# Side-chain swaps in a minibinder for the activation domain of methionine synthase

The target was a protein annotated as the activation domain of vitamin B12-dependent methionine synthase.

Target sequence: MERNFVNSIDIDKKEVLRYLEYNGQHIDEKLDYIIDECIKITKEKINPRYTLGVYSILKEKIDNSYQIKFKDSNISIKSKDLCKLLDSCRQCIVLSTTLGIDIEKQIKINSYSNLTKSIIIDACATTAIEEFCDILQRNIEEKLRKEGKYITNRYSPGYGDLPIHINEDIINLLNTSKKIGLTITKDKIMIPRKSVIAIIGITENKKTYKQKSCLECSNYNTCKYKKEGDNYGCKRIHKK

The starting binder was a 69-residue miniprotein with three helices.

Starting sequence: METEEEAEKLAIEVLRLLKEKGKDTPEAVAIVRRLLFAAYLGFLGNEEHKKEAREYMEELKEMKERLEQ

The predicted pose of the binder on its target:
């Protein structure tokens, strides 16, 4: 897809409110206006960019160690959850996305002078990056269906038993720093923060993949990544 | 009575104190931001929501007091 994604990204107010933990409170005209302004600011300041690669994979189980190896690279990923997701897959897509740095600057500018606005813009940006990933995933799915192929849900490092340090390996694999301005700190924090790295399996099997709900996850009460725009995606990618 | 604007002013002060004391970890900042917005929305709600908002305000006040010691 070569067109400007900003126009395609719909920042759904109900999703923004969900990230703000809205629970039936009355939204007066002042707050409603602020939310609308924050949505507008977010659409003006995001610069959605992505890069991806398609890789053939080998799956190995050695002494209860579950491992995915990318052919033609030296990447090897130890994850039982990823191996299960990719069980019927001989290829995967490695996807990297970002909204760019300008929206992050907007959130910071407001942090000490208009904290409510900073919080709302943050929720808008989270909504926007998840919608961007959904758009890309749908486009990929449509193209692959024409070839008789199907995709799994997307799965991000730092969720389940997929190590967070895999983000750095993928940044190097796809050269995201140069291609889309996405890099990582020594503390494994992505810059820009409104960014998503994910792995999507490609299969010839027409299956309905059921997403494990965050509520059904054994780590629900301790999972920090669920609250920051949950790249696990199980509730968000949902219904395909 | 307390308002959503008072909640914001209090939260900003707590964040400033956290930074001055070198205690502005991502976790601490996240707690303050959550308490603020829960209180903010609560004060706009019904009486039960407002009761909860006042509890969140007390948590912010307690954080401020601990930081001032």
């Amino acid at each position: 897809m070569e067109r400007n994604f900003v126009n395609s990204i719909d920042i759904d107010k109900k999703e923004v409110l969900r990230y703000l933990e809205y629970n039936g409170q009355h939204i007066d005209e002042k707050l409603d206006y602020i939310i609308d302004e924050c949505i507008k600011i977010t659409k003006e300041k995001i610069n959605p960019r992505y890069t991806l690669g398609v890789y053939s994979i080998l799956k190995e189980k050695i002494d209860n160690s579950y491992q995915i190896k990318f052919k033609d690279s030296n990447i090897s990923i130890k994850s039982k959850d990823l191996c299960k997701l990719l069980d019927s897959c001989r290829q995967c897509i490695v996807l990297s996305t970002t909204l760019g740095i300008d929206i992050e600057k907007q959130i910071k500018i407001n942090s000490y002078s208009n904290l409510t606005k900073s919080i709302i813009i943050d929720a808008c940006a989270t909504t926007a990056i998840e919608e961007f990933c959904d758009i890309l995933q749908r486009n990929i799915e449509e193209k692959l269906r024409k070839e008789g192929k199907y995709i799994t849900n997307r799965y991000s490092p730092g969720y389940g038993d997929l190590p967070i340090h895999i983000n750095e390996d993928i940044i190097n694999l796809l050269n995201t720093s140069k291609k889309i301005g996405l890099t990582i700190t020594k503390d494994k924090i992505m810059i820009p923060r409104k960014s998503v790295i994910a792995i999507i399996g490609i299969t010839e099997n027409k299956k309905t993949y059921k997403q494990k709900s965050c509520l059904e996850c054994s780590n629900y009460n301790t999972c920090k990544y669920k609250k920051e725009g949950d790249n696990y995606g199980c509730k968000r990618i949902h219904k395909k | 009575m307390e308002t959503e604007e008072e909640a914001e002013k209090l939260a900003i002060e707590v964040l400033r104190l956290l930074k001055e004391k070198g205690k502005d970890t991502p976790e601490a900042v996240a707690i303050v931001r959550r308490l603020l917005f829960a209180a903010y929305l609560g004060f706009l709600g019904n009486e039960e929501h407002k009761k909860e908002a006042r509890e969140y305000m007390e948590e912010l006040k307690e954080m401020k007091e601990r930081l001032e010691q």

The site on the target joined two regions. One ran from Leu20 to Ile34 and included a largely polar loop, Glu21 to His26. The other, from Ile107 to Asp122, was mostly helical and presented Tyr112, Leu115, Thr116 and Ile119.

All structures and binding outcomes described here were computed, and none was measured. Each variant was built from the best design so far, the incumbent, and compared with it.

## 1. Leu36→Ala, Tyr40→Phe, Gly42→Pro and Gly45→Arg

For this variant, the interface with the target was predicted to bind worse. In the binder's second helix, Leu36 had rested against target Leu115 and Ile119, and Tyr40 against Leu31 and Thr116. The variant could not be placed reliably. Proline may have disrupted that helix, but no swap was isolated.

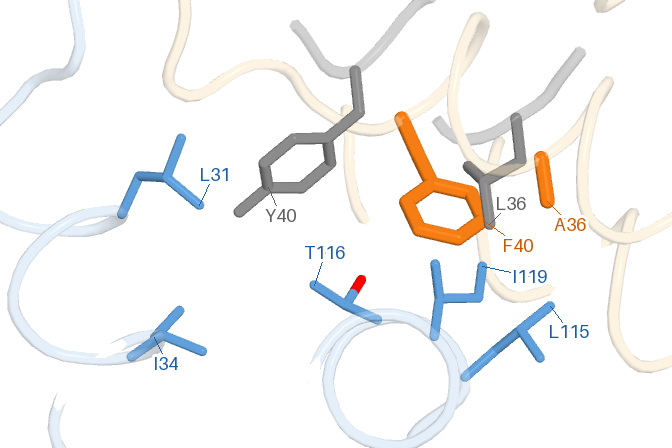
Tyr40→Phe and Leu36→Ala near target Leu31, Leu115, Thr116 and Ile119, with old side chains gray, new ones orange and target residues blue. Here and below, any dashes link polar atoms that lie close in one sampled model; a bond that most other predictions lack is treated as absent in the text.

## 2. Phe37→Met

Introduced into the starting design, Phe37→Met produced a large gain in predicted binding. Methionine, in the second helix, kept the ring's contacts with target Leu20, Thr116 and Ile119, though not Ile120. Binder Leu41 gained contact with target Tyr22, while binder Arg34 lost its salt bridge to Glu21. A flexible chain plausibly fitted this hydrophobic patch better than a rigid ring. The variant became the incumbent.

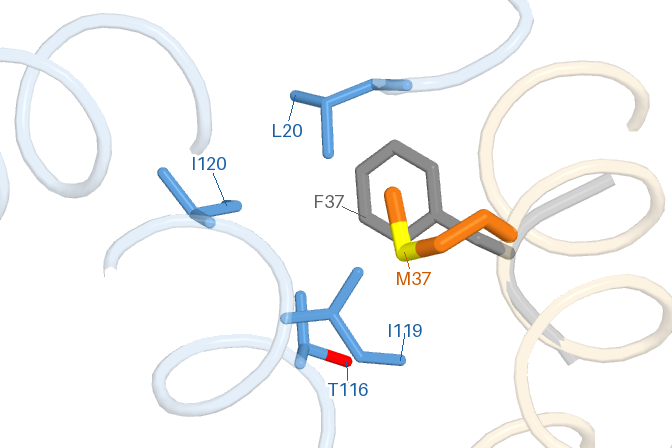
Phe37→Met among target Leu20, Thr116, Ile119 and Ile120.

## 3. Ala30→Leu

Ala30→Leu made the binder bind worse in the prediction. Neither side chain at this second-helix position touched the target consistently, and binder Arg34 even regained its salt bridge to target Glu21. The contacts did not explain the loss.

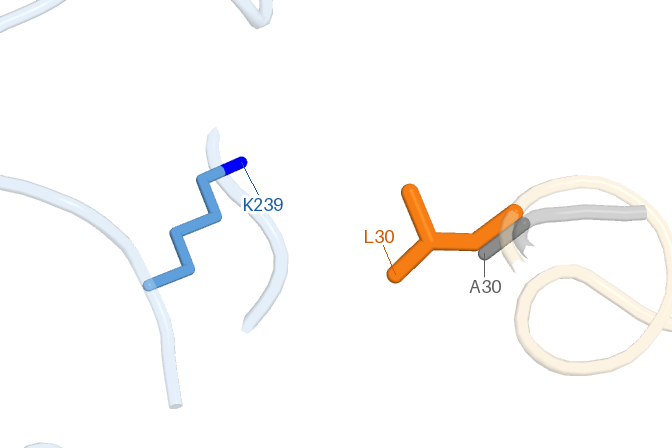
Ala30→Leu, shown with target Lys239.

## 4. Arg16→Lys, Arg33→Tyr, Leu41→Ile and Leu44→Tyr

This variant was predicted to bind far worse, and its placement was uncertain. Binder Arg16 had hydrogen-bonded to the backbone of target Tyr112, and binder Arg33 had paired with Asp122. Binder Leu41 and Leu44 had contacted the region from Leu20 to Leu31. Both regions of the site were thus affected at once.

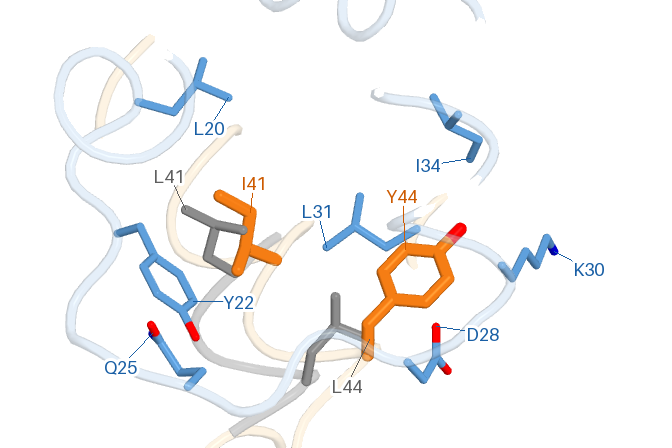
Leu41→Ile and Leu44→Tyr near target Leu20, Tyr22, Gln25 and Leu31.

## 5. Arg33→Tyr

On its own, Arg33→Tyr produced a large loss in predicted binding. Tyrosine kept the second helix against target Ile119 and reached Leu115, but could not replace the salt bridge to Asp122. Binder Arg16 also lost its hold on target Tyr112. Arginine probably suited this position by combining a long nonpolar stem with a positive tip.

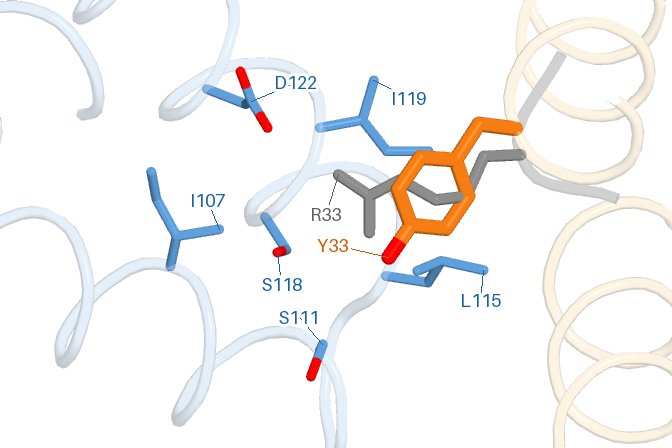
Arg33→Tyr beside target Leu115, Ile119 and Asp122.

## 6. Leu15→Phe, Tyr40→Phe, Gly42→Ser and Leu44→Gln

These swaps made the binder bind far worse in the model, leaving no dependable binding geometry. Binder Leu15 had lain against target Tyr112 and Leu115, binder Tyr40 against Thr116, and binder Leu44 against Leu31. Added bulk, a missing hydroxyl or added polarity could each have mattered.

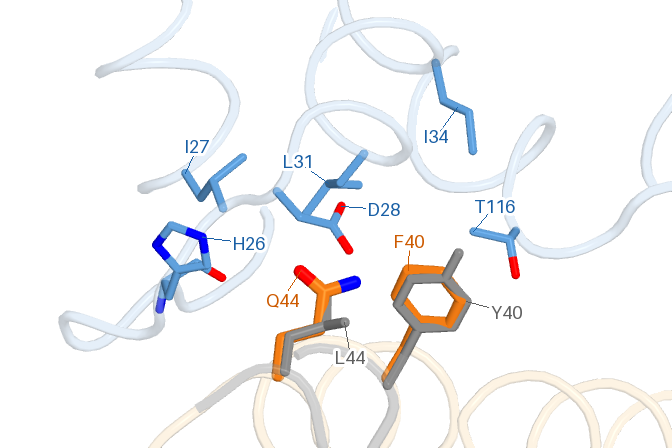
Leu44→Gln and Tyr40→Phe near target His26, Leu31 and Thr116.

## 7. Glu8→Gln, Arg33→Ile, Leu36→Trp and Gly42→Gln

For this variant, predicted binding was far worse, with no trustworthy structure of the complex. Isoleucine removed the charge that had paired with target Asp122, while tryptophan may have crowded Leu115 and Ile119. Binder Glu8, which had hydrogen-bonded to target Leu115 and Thr116, was neutralized at the same time.

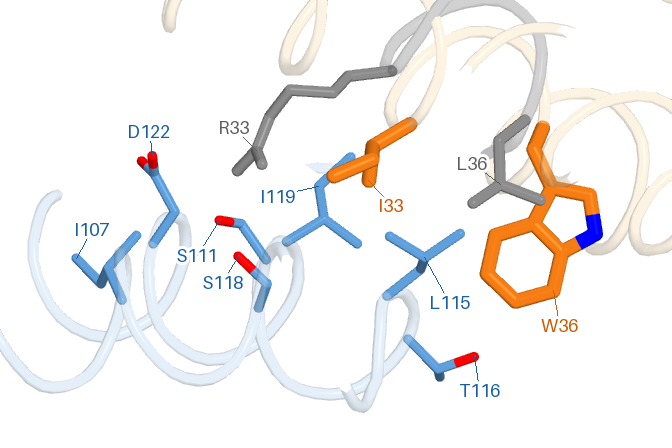
Arg33→Ile and Leu36→Trp facing target Leu115, Ile119 and Asp122.

## 8. Ile12→Leu, Lys19→Leu, Leu41→Lys and His49→Tyr

Together, these swaps produced a large predicted loss, and the binder's position became unclear. Lysine put a charge where binder Leu41 had met target Leu20, Tyr22 and Gln25. Tyrosine replaced a third-helix histidine that had hydrogen-bonded to the target's Asn23 backbone. Their effects could not be separated from those of the first-helix swaps near target Tyr112.

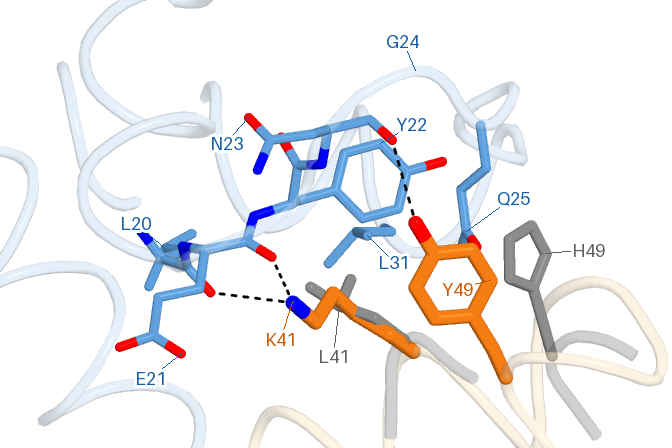
Leu41→Lys and His49→Tyr near target Leu20, Tyr22, Asn23 and Gln25.

## 9. Leu44→Ser

Leu44→Ser left the binder's predicted binding about the same. This loop position gave up contact with target Leu31 and hydrogen-bonded to the backbone of His26 instead. The polar interaction apparently offset the lost hydrophobic one. The incumbent was retained.

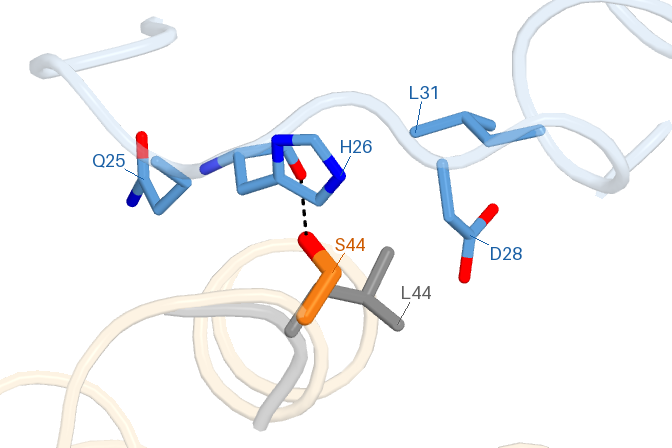
Leu44→Ser between target His26 and Leu31.

## 10. Glu4→Ala, Arg16→Phe, Arg34→Asn and Leu41→Thr

This variant was predicted to bind far worse. Alanine removed a negative charge near target Asp28, but the other positions lost contact. Binder Phe16 only grazed target Tyr112, without arginine's hydrogen bond; binder Asn34 no longer met Glu21; and binder Thr41 withdrew from Leu20, Tyr22 and Gln25. These losses presumably outweighed any relief of repulsion.

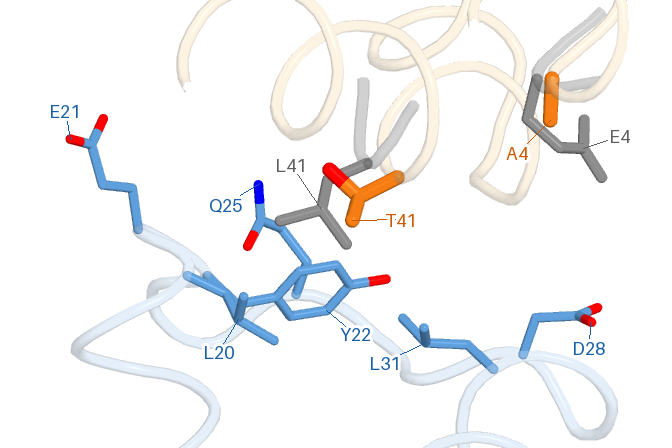
Leu41→Thr and Glu4→Ala with target Leu20, Tyr22, Gln25 and Asp28.

## 11. Ala11→Arg

Introduced into the incumbent, Ala11→Arg caused a large loss in predicted binding. The first-helix alanine had just brushed target Leu115, and the variant could not be positioned with confidence. There was probably too little room for a long, charged side chain.

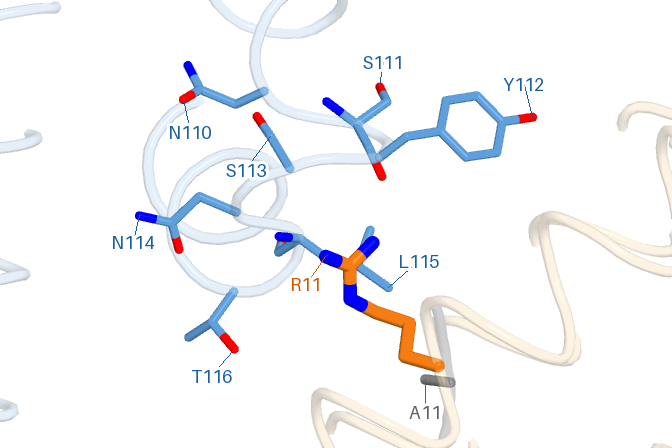
Ala11→Arg, overlaid on the incumbent's pose, near target Asn114, Leu115 and Thr116.

## 12. Glu8→Lys

Glu8→Lys made the binder bind far worse in the prediction. From the first helix, glutamate had hydrogen-bonded to the backbone of target Leu115 and Thr116 and to the Thr116 side chain. Lysine merely leaned on Thr116, and binder Arg16 lost its hydrogen bond to Tyr112. The site seemingly needed a hydrogen-bond acceptor, which a charged lysine cannot supply.

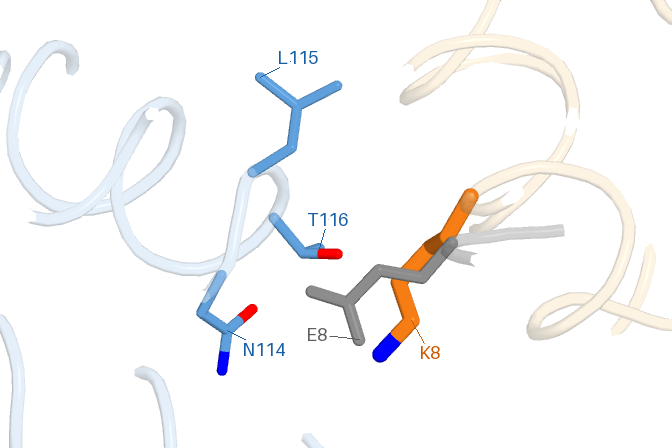
Glu8→Lys beside target Asn114, Leu115 and Thr116.

## 13. Leu44→Met

For the Leu44→Met variant, the interface was predicted to bind better. Methionine kept the binder's loop against target Leu31 and extended to Asp28, while binder Tyr40 regained contact with Leu31. The longer, unbranched chain probably followed this surface more closely. The swap was carried forward.

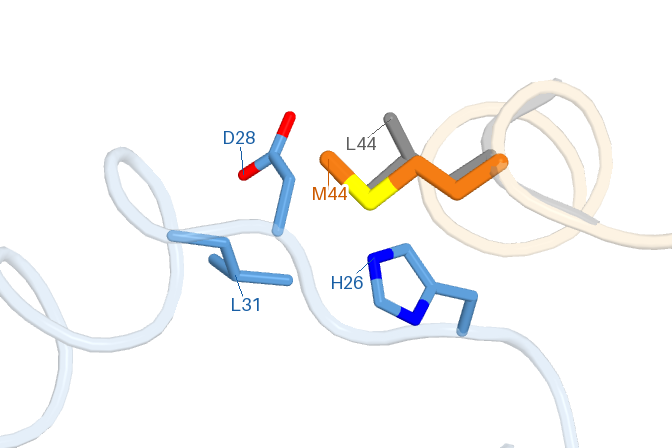
Leu44→Met near target His26, Asp28 and Leu31.

## 14. Glu20→Lys, Leu36→Gly, Met44→Asp and Lys61→Arg

These swaps produced a gain in predicted binding. Binder Asp44 lay against target Gln25 and His26 and hydrogen-bonded to the His26 backbone. Glycine gave up the contacts with target Leu115 and Ile119, but binder Glu8 gained contact with Leu115 and Met37 with Ile120, perhaps reflecting a closer approach.

Binder Leu41 lost target Leu20 and Tyr22, and binder His49 lost its bond to Asn23. Binder positions 20 and 61 had no persistent target contact before or after. No single swap could be credited, and all four entered the incumbent.

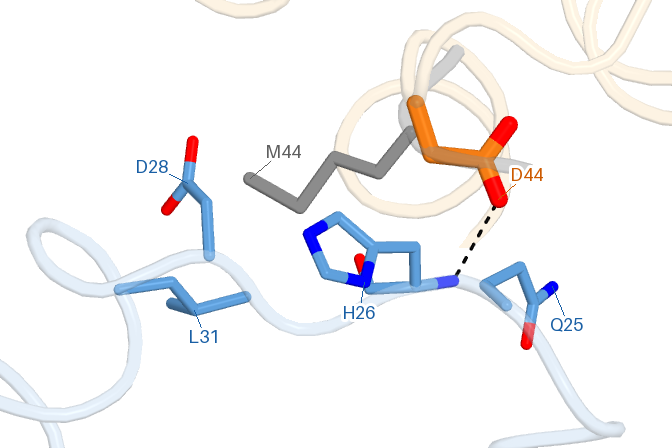
Met44→Asp with target Gln25, His26, Asp28 and Leu31.

## 15. Glu8→Tyr, Arg16→Tyr, Tyr40→Arg and Asp44→Glu

This combination made the binder bind far worse in the model, and no reliable arrangement emerged. It replaced the side chains that had hydrogen-bonded to target Leu115, Thr116 and His26, along with an arginine touching Tyr112. It also put a charge where binder Tyr40 had covered target Leu31 and Thr116. Any of these might have contributed.

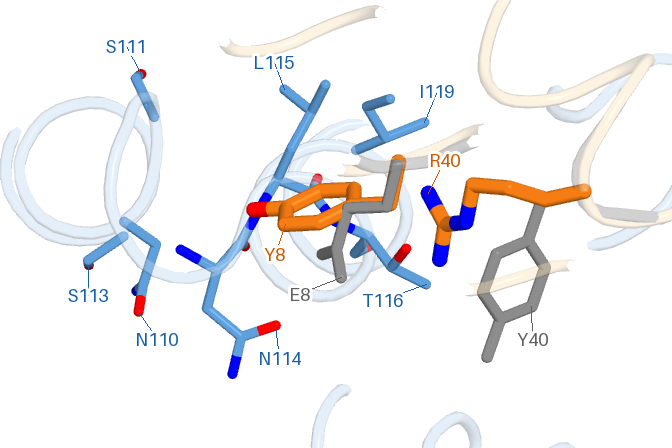
Glu8→Tyr and Tyr40→Arg, overlaid on the incumbent's pose, near target Leu115, Thr116 and Ile119.

## 16. Glu8→Gln, Ile12→Leu, Met37→Phe and Asp44→Leu

For this variant, predicted binding was far worse, although many contacts survived. Binder Gln8 kept glutamate's hydrogen bonds, Leu12 still met target Tyr112 and Leu115, and Phe37 touched the same residues as methionine. Binder Leu44 returned to target Leu31 and bonded to His26 through its own backbone. Elsewhere, binder Leu15, Arg16 and Arg34 lost contacts. Restoring phenylalanine was a plausible cause, given variant 2, but was not isolated here.

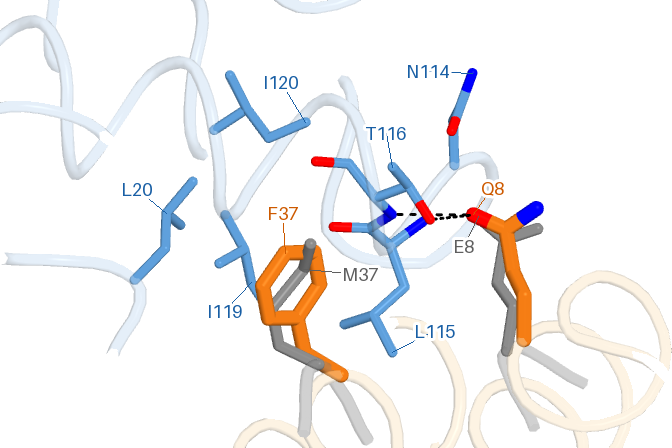
Met37→Phe and Glu8→Gln with target Leu20, Leu115, Thr116, Ile119 and Ile120.

## 17. Asp44→Glu

Introduced alone, Asp44→Glu produced a large predicted loss. The binder's loop residue lost its contacts with target Gln25 and His26, including the hydrogen bond, and its carboxylate lay near target Asp28. Because the charge was unchanged, the extra methylene was the likely problem, carrying the acid away from its partner and toward a like charge.

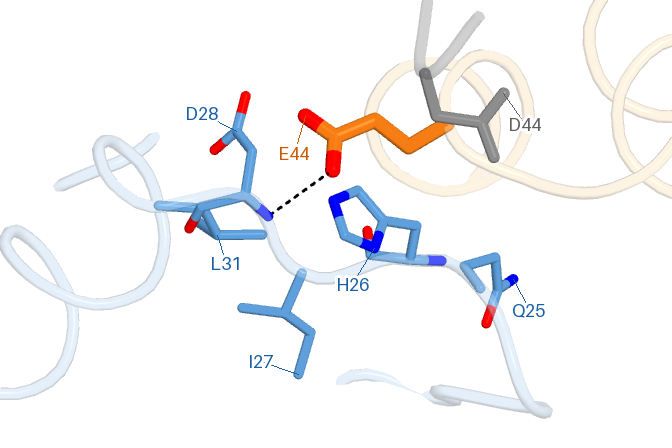
Asp44→Glu near target Gln25, His26 and Asp28.

## 18. Ile12→Val

Ile12→Val made the binder bind about the same in the prediction. Valine, in the first helix, kept the contacts with target Tyr112 and Leu115, suggesting that isoleucine's extra carbon added little. The incumbent kept Ile12.

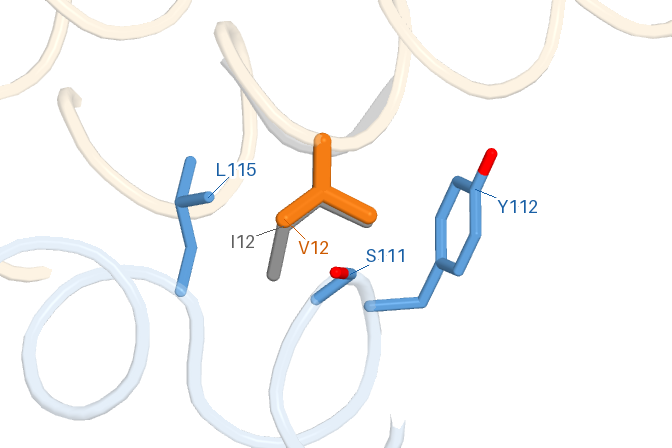
Ile12→Val against target Tyr112 and Leu115.

## The final design and what the target favored

The best design was variant 14, which carried Glu20→Lys, Leu36→Gly, Phe37→Met, Leu44→Asp and Lys61→Arg relative to the start. It was predicted to bind far better than the starting design, with a confidently modelled interface.

Final sequence: METEEEAEKLAIEVLRLLKKKGKDTPEAVAIVRRLGMAAYLGFDGNEEHKKEAREYMEELREMKERLEQ

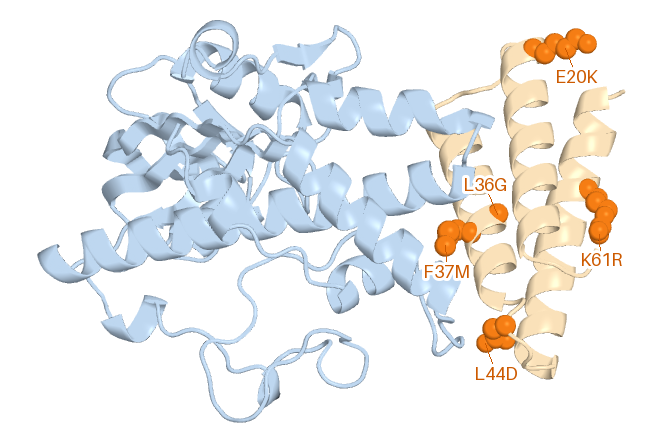
The final complex, with the target pale blue, the binder pale orange and side chains that differ from the start as orange spheres.

The predictions favored a flexible hydrophobic residue at binder position 37, methionine rather than phenylalanine, against target Leu20, Thr116, Ile119 and Ile120. They favored a hydrogen-bond acceptor such as binder Glu8 for target Leu115 and Thr116, and binder Arg33 to cross Ile119 and pair with Asp122. Isoleucine or valine served at binder position 12. Binder Leu15 and Arg16 beside target Tyr112, Tyr40 against Leu31, and Leu41 and His49 against Gln25 also supported the interface, though none was tested alone.

Binder position 44 accepted either a short polar side chain bonding to the target's His26 backbone or a flexible nonpolar one reaching Leu31, and position 36 could be glycine in the final context. The predictions argued against lysine at binder position 8, arginine at 11, leucine at 30, tyrosine at 33, and an acid at 44 long enough to bring its charge toward target Asp28.